Interviewer: The target is an HTH luxR-type domain-containing protein from Hyphomicrobiales: MCALLTLNVLAPKPGPPAAILAKTFRLTPAEAKLACIIARGASPEIAARELKISREMARNQLKSVFAKTDTHRQSELVALLLQVV

The starting antibody Fv, numbered sequentially along each chain, is: VH: EVQLQESGPSLVKPSQTLSLTCSVTGDSISLRKWSWIRKFPGNKLEYMGYIDFLDKTEYHPSLKSRISITRDTSKNQYYLQLNSVTTEDTATYYCASGMLTVWGAGTTVTVSS VL: DIVLTQSPATLSVTPGDSVSLSCRASQSVDDDLHWYQQKSHESPRLLIKYASTRASGIPSRFSGSGSGTDFTLSINSVETEDFGMYFCQQDYSYPFTFGGGTKLEIK

Modelled complex:
């Protein structure tokens, strides 16, 4: 008898809450909000619009997030953020 | 607060394998990138490679055939293995965080017959 | 590989002088260029990240500028604790590379 073990269908959860990211990577509240938006696959330009900050400020905050997470590219950052429960 | 400390032999004979351990305290190694760097006599620095949170590694092309970087998250340690060493591998070896913001104290390894 | 060429190789100054150290990349690294200080018998210490942002705890007399291929580390009014080696480092593309260093020494 062979049971099919693929019945556990998990929709990917939204990215982790900002508070979890802030604690895990020692981000400021602003950086954690940016990271949450980026974890959804948003561009820095979309994140700037949602946060009501300039595109340049969003890019500078993203660089700070890169430094605090030891990531070098946005794709790497997104993959990392999705590992956090 | 995050601290890194290298450990391993200070003298290795040519053709042997150099094995170093980096012990990390103050943070978990699980969700970060971790690097090995070495400084040759004459103050030349070489980025040797890294291991990341998915166990993906990238190695300096000149070392790719003989280097291995691994980690053990249960011990909060990561490791350097360099096979078939020669006297040209004599250097001070550093472990460091992936953005090179935190460095170990360094350990000097001499390769000599 | 991206080659980082630092000049001068040695810079001899008197405390109180202001100096500039150069790092030139063989191809653009955008602003993914970082500066490290290494004093005798110590580990490297991050001074400047992303060409121009001081790392935490770094005195304001250190500043960085440039983008693309030409970068400068400036030290305004050198202090006695500033003597040592200075390295630039790029992490724009693998393999990550360091410059050959500039030695800052007392005149």
């Amino acid at each position: 008898m062979c049971a099919l073990l693929t019945l556990n269908v998990l929709a990917p959860k939204p990215g982790p809450p900002a508070a979890i990211l802030a604690k895990t990577f020692r981000l400021t509240p602003a950086e954690a909000k940016l990271a949450c938006i980026i974890a959804r696959g948003a561009s820095p330009e979309i994140a700037a619009r949602e946060l009501k900050i300039s595109r340049e400020m969003a890019r500078n905050q993203l660089k700070s997030v890169f430094a605090k997470t030891d990531t070098h590219r946005q794709s790497e950052l997104v993959a990392l953020l999705l590992q956090v429960v | 607060e995050v601290q890194l400390q290298e450990s391993g032999p200070s003298l290795v004979k040519p053709s042997q394998t150099l094995s170093l351990t980096c012990s990390v305290t103050g943070d978990s190694i699980s969700l970060r990138k971790w690097s090995w760097i070495r400084k040759f006599p004459g103050n030349k620095l070489e980025y040797m490679g890294y291991i990341d949170f998915l166990d993906k590694t990238e190695y300096h092309p000149s070392l790719k055939s003989r280097i291995s970087i691994t980690r053990d998250t249960s011990k909060n340690q990561y490791y350097l293995q360099l096979n078939s060493v020669t006297t040209e591998d004599t250097a001070t070896y550093y472990c460091a965080s992936g953005m090179l913001t935190v460095w170990g104290a360094g350990t000097t390894v001499t390769v000599s017959s | 590989d991206i080659v980082l060429t630092q000049s001068p190789a040695t810079l001899s100054v008197t405390p109180g002088d202001s100096v500039s150290l150069s790092c030139r990349a063989s191809q653009s690294v955008d602003d993914d260029l970082h500066w490290y200080q290494q004093k005798s018998h110590e580990s490297p210490r991050l001074l400047i990240k992303y060409a121009s942002t001081r790392a935490s705890g770094i005195p304001s007399r250190f500043s960085g500028s440039g983008s693309g291929t030409d970068f400068t580390l400036s030290i305004n009014s050198v202090e006695t604790e500033d003597f040592g080696m200075y390295f630039c480092q790029q992490d724009y593309s693998y393999p990550f590379t360091f410059g050959g260093g500039t030695k800052l020494e007392i005149k």

Designer: Every structure and binding outcome here is a computer prediction, not a measurement.

Interviewer: Take glutamine in place of heavy Leu54, histidine in place of heavy Ser97 and glutamine in place of light Phe96. The originals graze the target's Gln83, graze Asp70 and rest against His72, respectively. Do the replacements make binding less effective?

Designer: Yes, far less, the prediction says, and no reliable pose emerges. Losing the aromatic ring against His72 may contribute. The starting design remains the template.

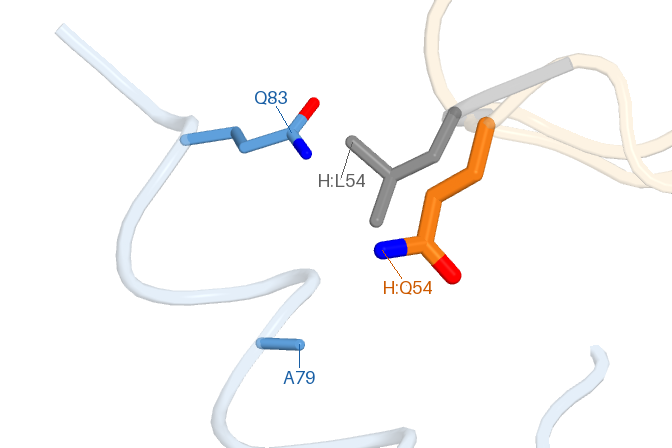
Glutamine in place of heavy Leu54 near target Ala79 and Gln83, with old side chains gray, new ones orange and target residues blue. Only one of the repeated predictions is pictured each time, with dashes for its possible hydrogen bonds; the text goes by what most predictions agree on, which may be fewer bonds.

Interviewer: Heavy Asp27 pairs with the target's Arg26, heavy Phe53 lies against Ala79, Leu80 and Gln83, and light Asp91 hydrogen-bonds to His72. Is putting glycine, isoleucine and asparagine in their respective places neutral?

Designer: No, it's predicted to be very detrimental, leaving the pose uncertain. Two charges and a broad ring disappear together, so the blame can't be assigned.

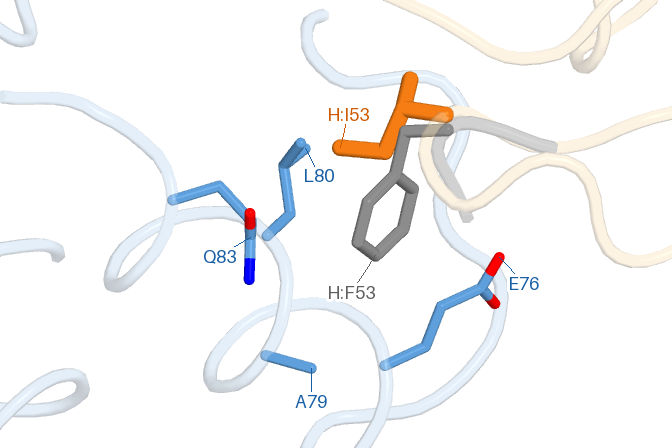
Isoleucine in place of heavy Phe53, overlaid beside target Glu76, Ala79, Leu80 and Gln83.

Interviewer: On the heavy chain, consider serine in place of Asp52, glutamate in place of Lys56 and arginine in place of Met99. Asp52 sits near the target's Glu76, Lys56 has no lasting contact, and Met99 touches Ala67, Asp70 and His72. Tell me what happens to affinity.

Designer: Predicted affinity rises, and this becomes the template. Heavy Arg99 keeps a backbone hydrogen bond to the target's Asp70 and adds one to Thr71's backbone, while light Tyr50 gains one to Lys63's backbone. Heavy Ser52 and Glu56 make no stable contact, but removing the aspartate probably relieves repulsion from the target's Glu76.

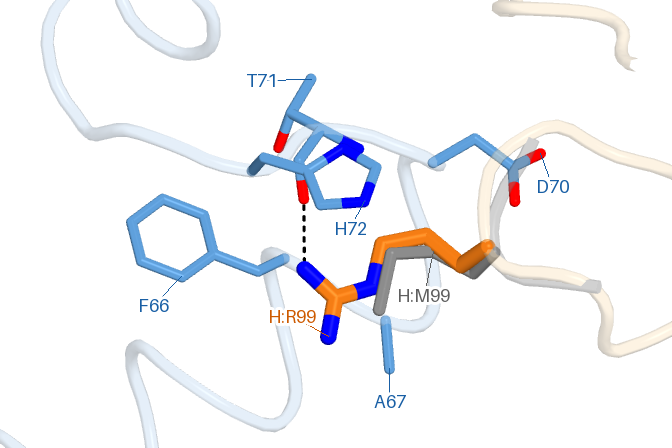
Arginine in place of heavy Met99, near target Asp70, Thr71 and His72.

Interviewer: What about histidine in place of heavy Arg32, asparagine in place of heavy Arg99 and isoleucine in place of light Asp31? Arg32 holds the target's Asp70 and Lys68's backbone, Arg99 lies along Asp70 to His72, and Asp31 pairs with Lys63. Enhancing or reducing?

Designer: Expected to be strongly reducing, with no dependable pose. Giving up two salt bridges is a plausible cause.

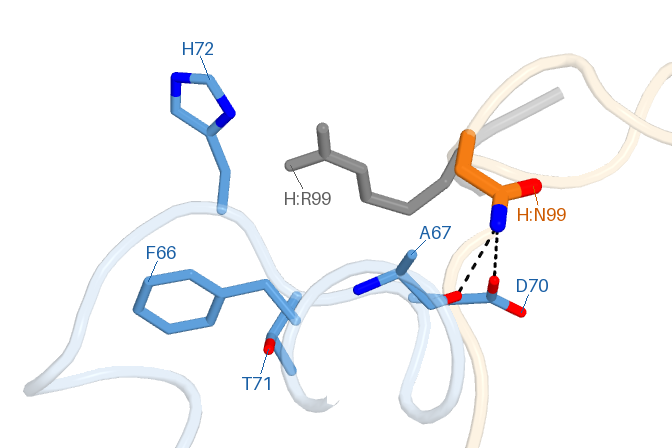
Asparagine in place of heavy Arg99, near target Asp70, Thr71 and His72.

Interviewer: Light Tyr50 leans on the target's Lys63, and light Phe96 on His72. Does arginine in place of each weaken binding?

Designer: Yes, greatly, in the model. Light Arg50 brings positive charge beside the target's Lys63, which likely repels it, and light Arg96 only brushes Asp70. Heavy Arg32 also loses its salt bridge.

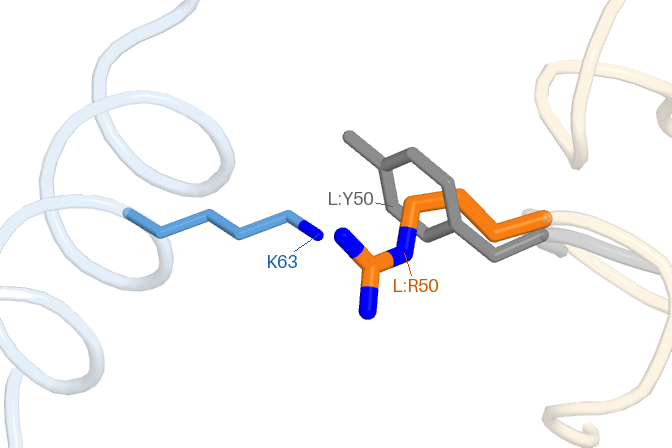
Arginine in place of light Tyr50, overlaid beside target Lys63.

Interviewer: Take alanine in place of heavy Arg99, phenylalanine in place of light Tyr50 and threonine in place of light Asp91. The originals hydrogen-bond to the target's Asp70 and Thr71, Lys63, and His72, respectively. Is that neutral?

Designer: No, predicted binding suffers badly and the pose is unresolved. Alanine lacks reach, phenylalanine lacks the hydroxyl and threonine lacks the charge, and any of these could matter.

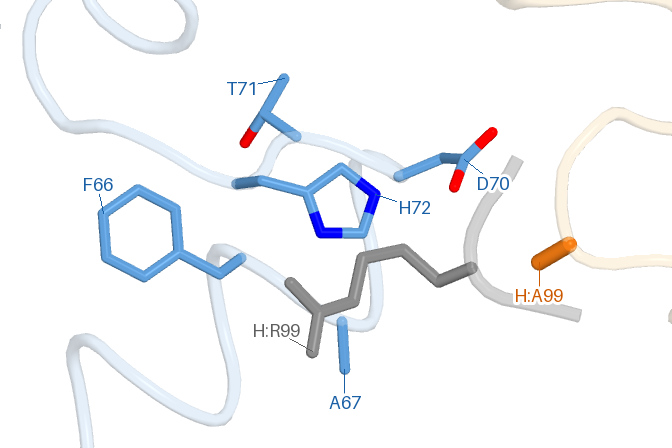
Alanine in place of heavy Arg99, near target Asp70, Thr71 and His72.

Interviewer: Tell me the effect of methionine in place of heavy Arg99, arginine in place of light Tyr50 and serine in place of light Phe96. The outgoing residues cover the target's Asp70 to His72, and Lys63.

Designer: They lower predicted affinity sharply, without a trustworthy pose. The starting design docks with that methionine, so I suspect the two lost light-chain rings more.

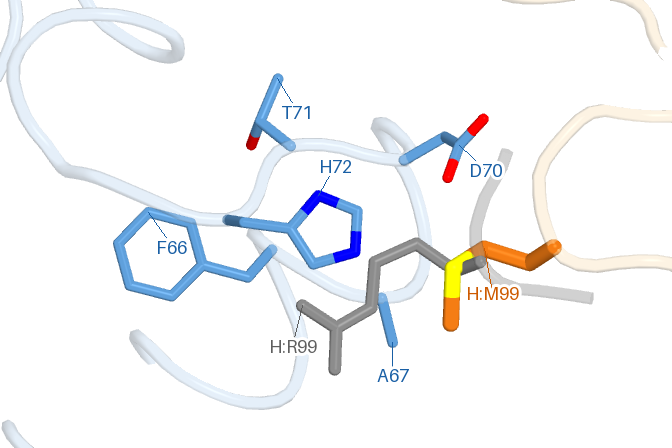
Methionine in place of heavy Arg99, near target Asp70, Thr71 and His72.

Interviewer: Is leucine in place of heavy Phe53, with glycine in place of light Asp31, enhancing or reducing? The ring covers the target's Ala79, Leu80 and Gln83, and the aspartate pairs with Lys63.

Designer: Expected to be heavily reducing, with no settled pose. Leucine may cover that helix less well, and glycine cannot form the salt bridge.

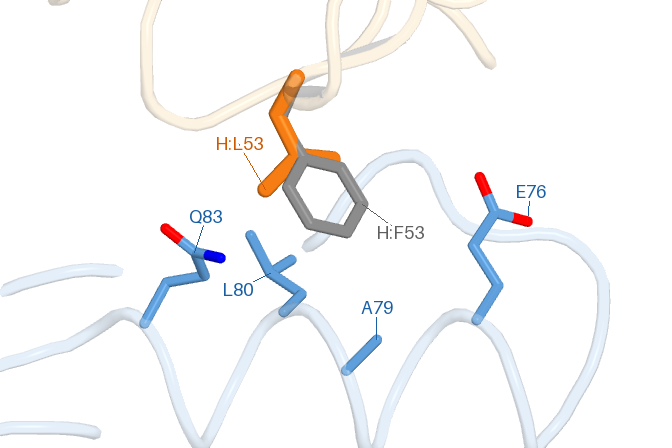
Leucine in place of heavy Phe53, overlaid beside target Glu76, Ala79, Leu80 and Gln83.

Interviewer: Heavy Ser30 has no lasting contact, and heavy Leu54 grazes the target's Gln83. Does arginine in place of both make binding less effective?

Designer: No, it's predicted to be more effective, and this becomes the template. Heavy Arg30 brushes the target's Gln83 and heavy Arg54 brushes Ala79. Heavy Asp27 regains its salt bridge to Arg26, which had lapsed in the previous template. Such light contacts don't fully explain the gain.

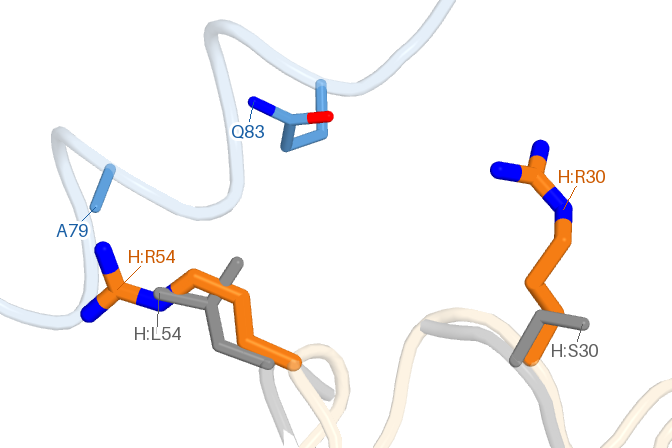
Arginines in place of heavy Ser30 and Leu54, near target Ala79 and Gln83.

Interviewer: Is glycine in place of heavy Leu31, with glutamine in place of light Asp91, neutral? The leucine nestles against the target's Phe25 and Leu80, and the aspartate bonds to His72.

Designer: No, it's modelled as very detrimental. Glutamine keeps the hydrogen bond but loses the packing, and glycine hardly reaches the target's Phe25 and Leu80, probably leaving that hydrophobic patch underfilled. The salt bridge to its Arg26 also goes.

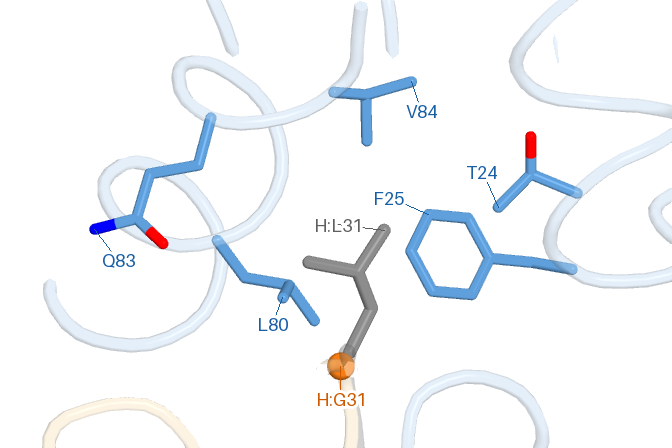
Glycine in place of heavy Leu31, near target Phe25 and Leu80.

Interviewer: Heavy Lys33 engages the target's His72 and Glu76, heavy Arg99 its Asp70 to His72, and light Tyr50 its Lys63. Tell me what serine, valine and glutamine in their respective places do.

Designer: They lower predicted affinity greatly, and no convincing pose appears. Serine and valine are probably too short to preserve the contacts around His72.

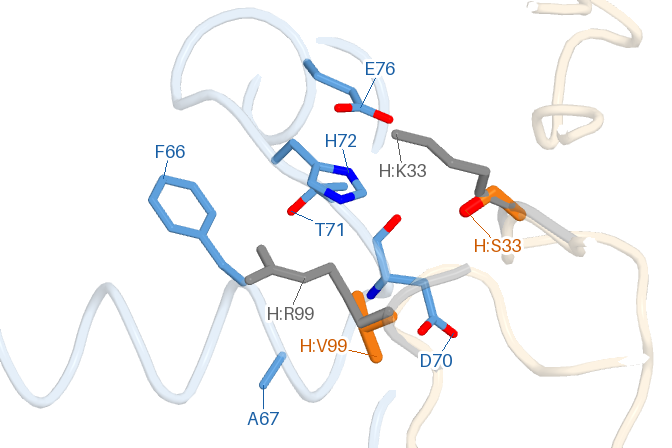
Serine in place of heavy Lys33 and valine in place of heavy Arg99, overlaid near target Asp70, His72 and Glu76.

Interviewer: On the light chain, is tryptophan in place of Asp31, with threonine in place of Asp91, enhancing or reducing? Those aspartates hold the target's Lys63 and His72.

Designer: Expected to be strongly reducing. Neither newcomer keeps a stable contact, and the heavy chain loses its salt bridges to the target's Arg26 and Asp70. New backbone hydrogen bonds apparently don't compensate.

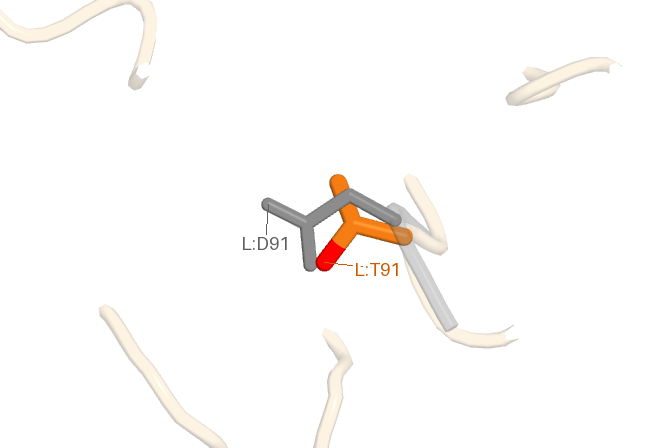
Threonine in place of light Asp91, in an overlay with no target residue close enough to draw.

Interviewer: On the heavy chain, take threonine in place of Ser28, asparagine in place of Ser97 and serine in place of Thr101. Ser28 has no lasting contact, and the others graze the target's Asp70. Is binding less effective?

Designer: No, more effective by prediction, so this becomes the template. Heavy Asn97 hydrogen-bonds to the target's Asp70 and rests against it, while heavy Thr28 and Ser101 make no stable contact. Light Asp31 adds a salt bridge to the target's Arg59. The amide's longer reach may help, though no design isolates it.

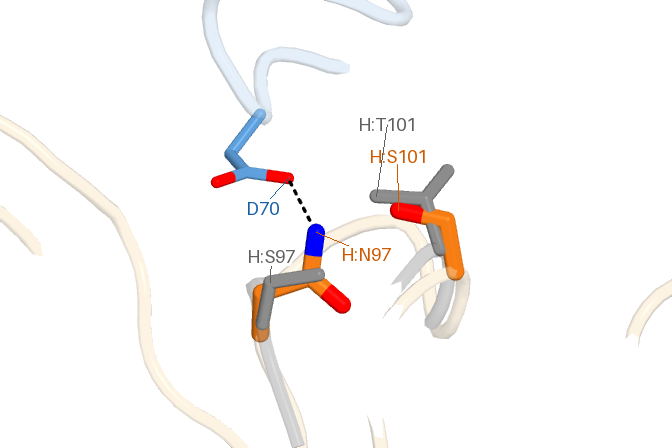
Asparagine in place of heavy Ser97 and serine in place of heavy Thr101, near target Asp70.

Interviewer: Consider glycine in place of heavy Leu31, tyrosine in place of heavy Gly98 and lysine in place of light Tyr50. The originals respectively meet the target's Phe25 and Leu80, skim Asp70 and His72, and hold Lys63. Neutral?

Designer: No, the computed loss is large and the pose uncertain. Lost hydrophobic contact, crowding near the target's His72 and repulsion from its Lys63 are all possible.

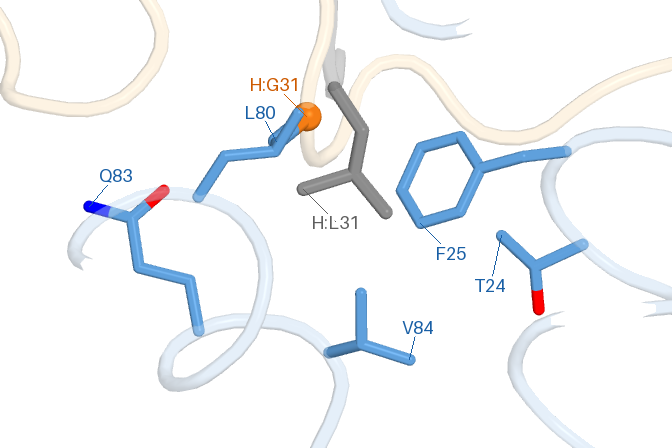
Glycine in place of heavy Leu31, near target Phe25 and Leu80.

Interviewer: Tell me the effect of phenylalanine in place of heavy Arg54, glutamate in place of light Asp91 and tyrosine in place of light Phe96. The arginine skims the target's Ala79 and Gln83, and the other two contact His72.

Designer: They lower predicted affinity sharply. Both light replacements keep their His72 contacts, and heavy Phe54 settles against the target's Ala79 and Gln83. Heavy Lys33 loses its packing against His72, and heavy Phe53 trades Gln83 for Glu76. The fit may be tight, but these shifts hardly explain so large a drop.

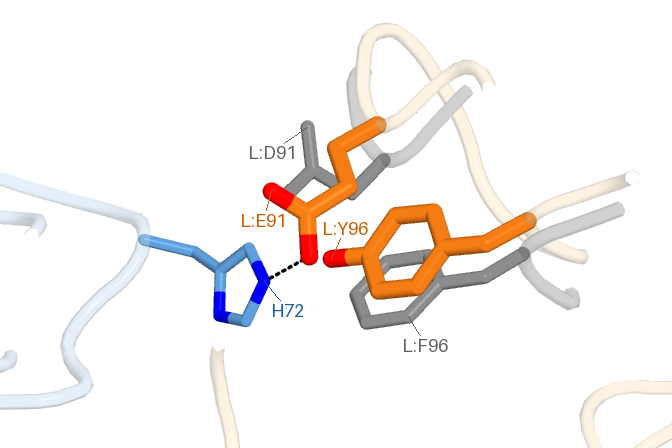
Glutamate in place of light Asp91 and tyrosine in place of light Phe96, beside target His72.

Interviewer: Heavy Leu31 meets the target's Phe25 and Leu80, heavy Lys33 its His72 and Glu76, and light Asp31 its Arg59 and Lys63. Are isoleucine, tyrosine and valine in their respective places enhancing or reducing?

Designer: Expected to be greatly reducing, with no reliable pose. Removing charged partners on both chains probably matters more than reshaping the leucine.

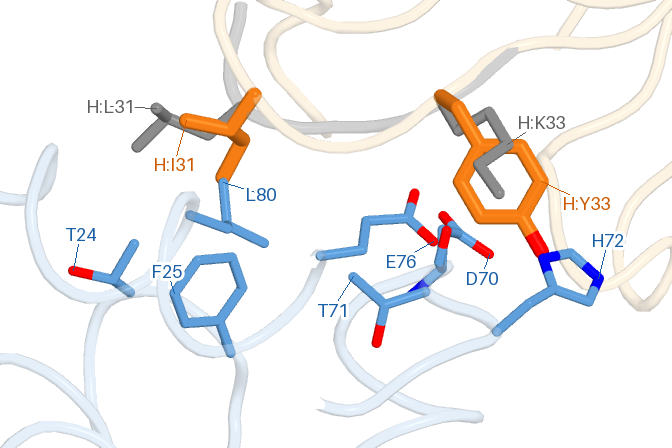
Isoleucine in place of heavy Leu31 and tyrosine in place of heavy Lys33, overlaid near target Phe25, His72, Glu76 and Leu80.

Interviewer: Which design comes out best?

Designer: The one carrying heavy Thr28, Arg30, Ser52, Arg54, Glu56, Asn97, Arg99 and Ser101, with the light chain unchanged. It is predicted to bind far better than the start, with a confidently modelled interface: VH: EVQLQESGPSLVKPSQTLSLTCSVTGDTIRLRKWSWIRKFPGNKLEYMGYISFRDETEYHPSLKSRISITRDTSKNQYYLQLNSVTTEDTATYYCANGRLSVWGAGTTVTVSS VL: DIVLTQSPATLSVTPGDSVSLSCRASQSVDDDLHWYQQKSHESPRLLIKYASTRASGIPSRFSGSGSGTDFTLSINSVETEDFGMYFCQQDYSYPFTFGGGTKLEIK

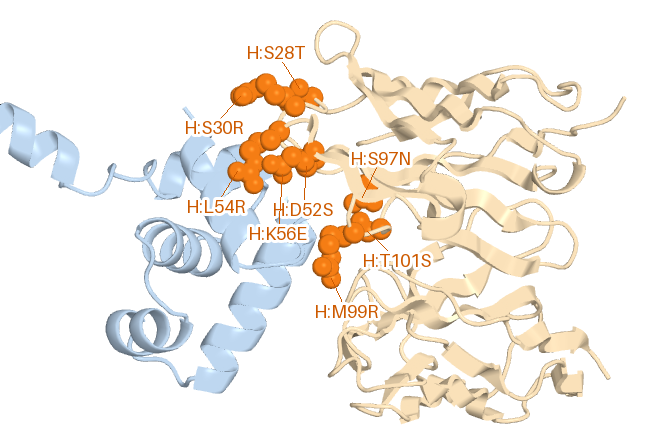
The final complex, with the target pale blue, the binder pale orange and side chains that differ from the start as orange spheres.

Interviewer: What does this target want from a binder?

Designer: The predictions favor complementary charges: acids at heavy 27 for the target's Arg26 and at light 31 for its Arg59 and Lys63, and bases at heavy 32 and 33 for its Asp70 and Glu76. Along the target's Asp70 to His72 loop, they favor hydrogen bonds from heavy Asn97, heavy Arg99 and light Asp91, with light Phe96 against the histidine. Heavy Leu31 and Phe53 supply hydrophobic bulk around the target's Phe25, Ala79 and Leu80, and light Tyr50 offers a ring and a hydrogen bond to its Lys63.

They disfavor positive charge beside the target's Lys63, shrinking these anchors, and perhaps an acid near its Glu76. Gains come mostly where contacts are weak or mismatched. Since replacements always come in groups, each position's contribution remains an inference.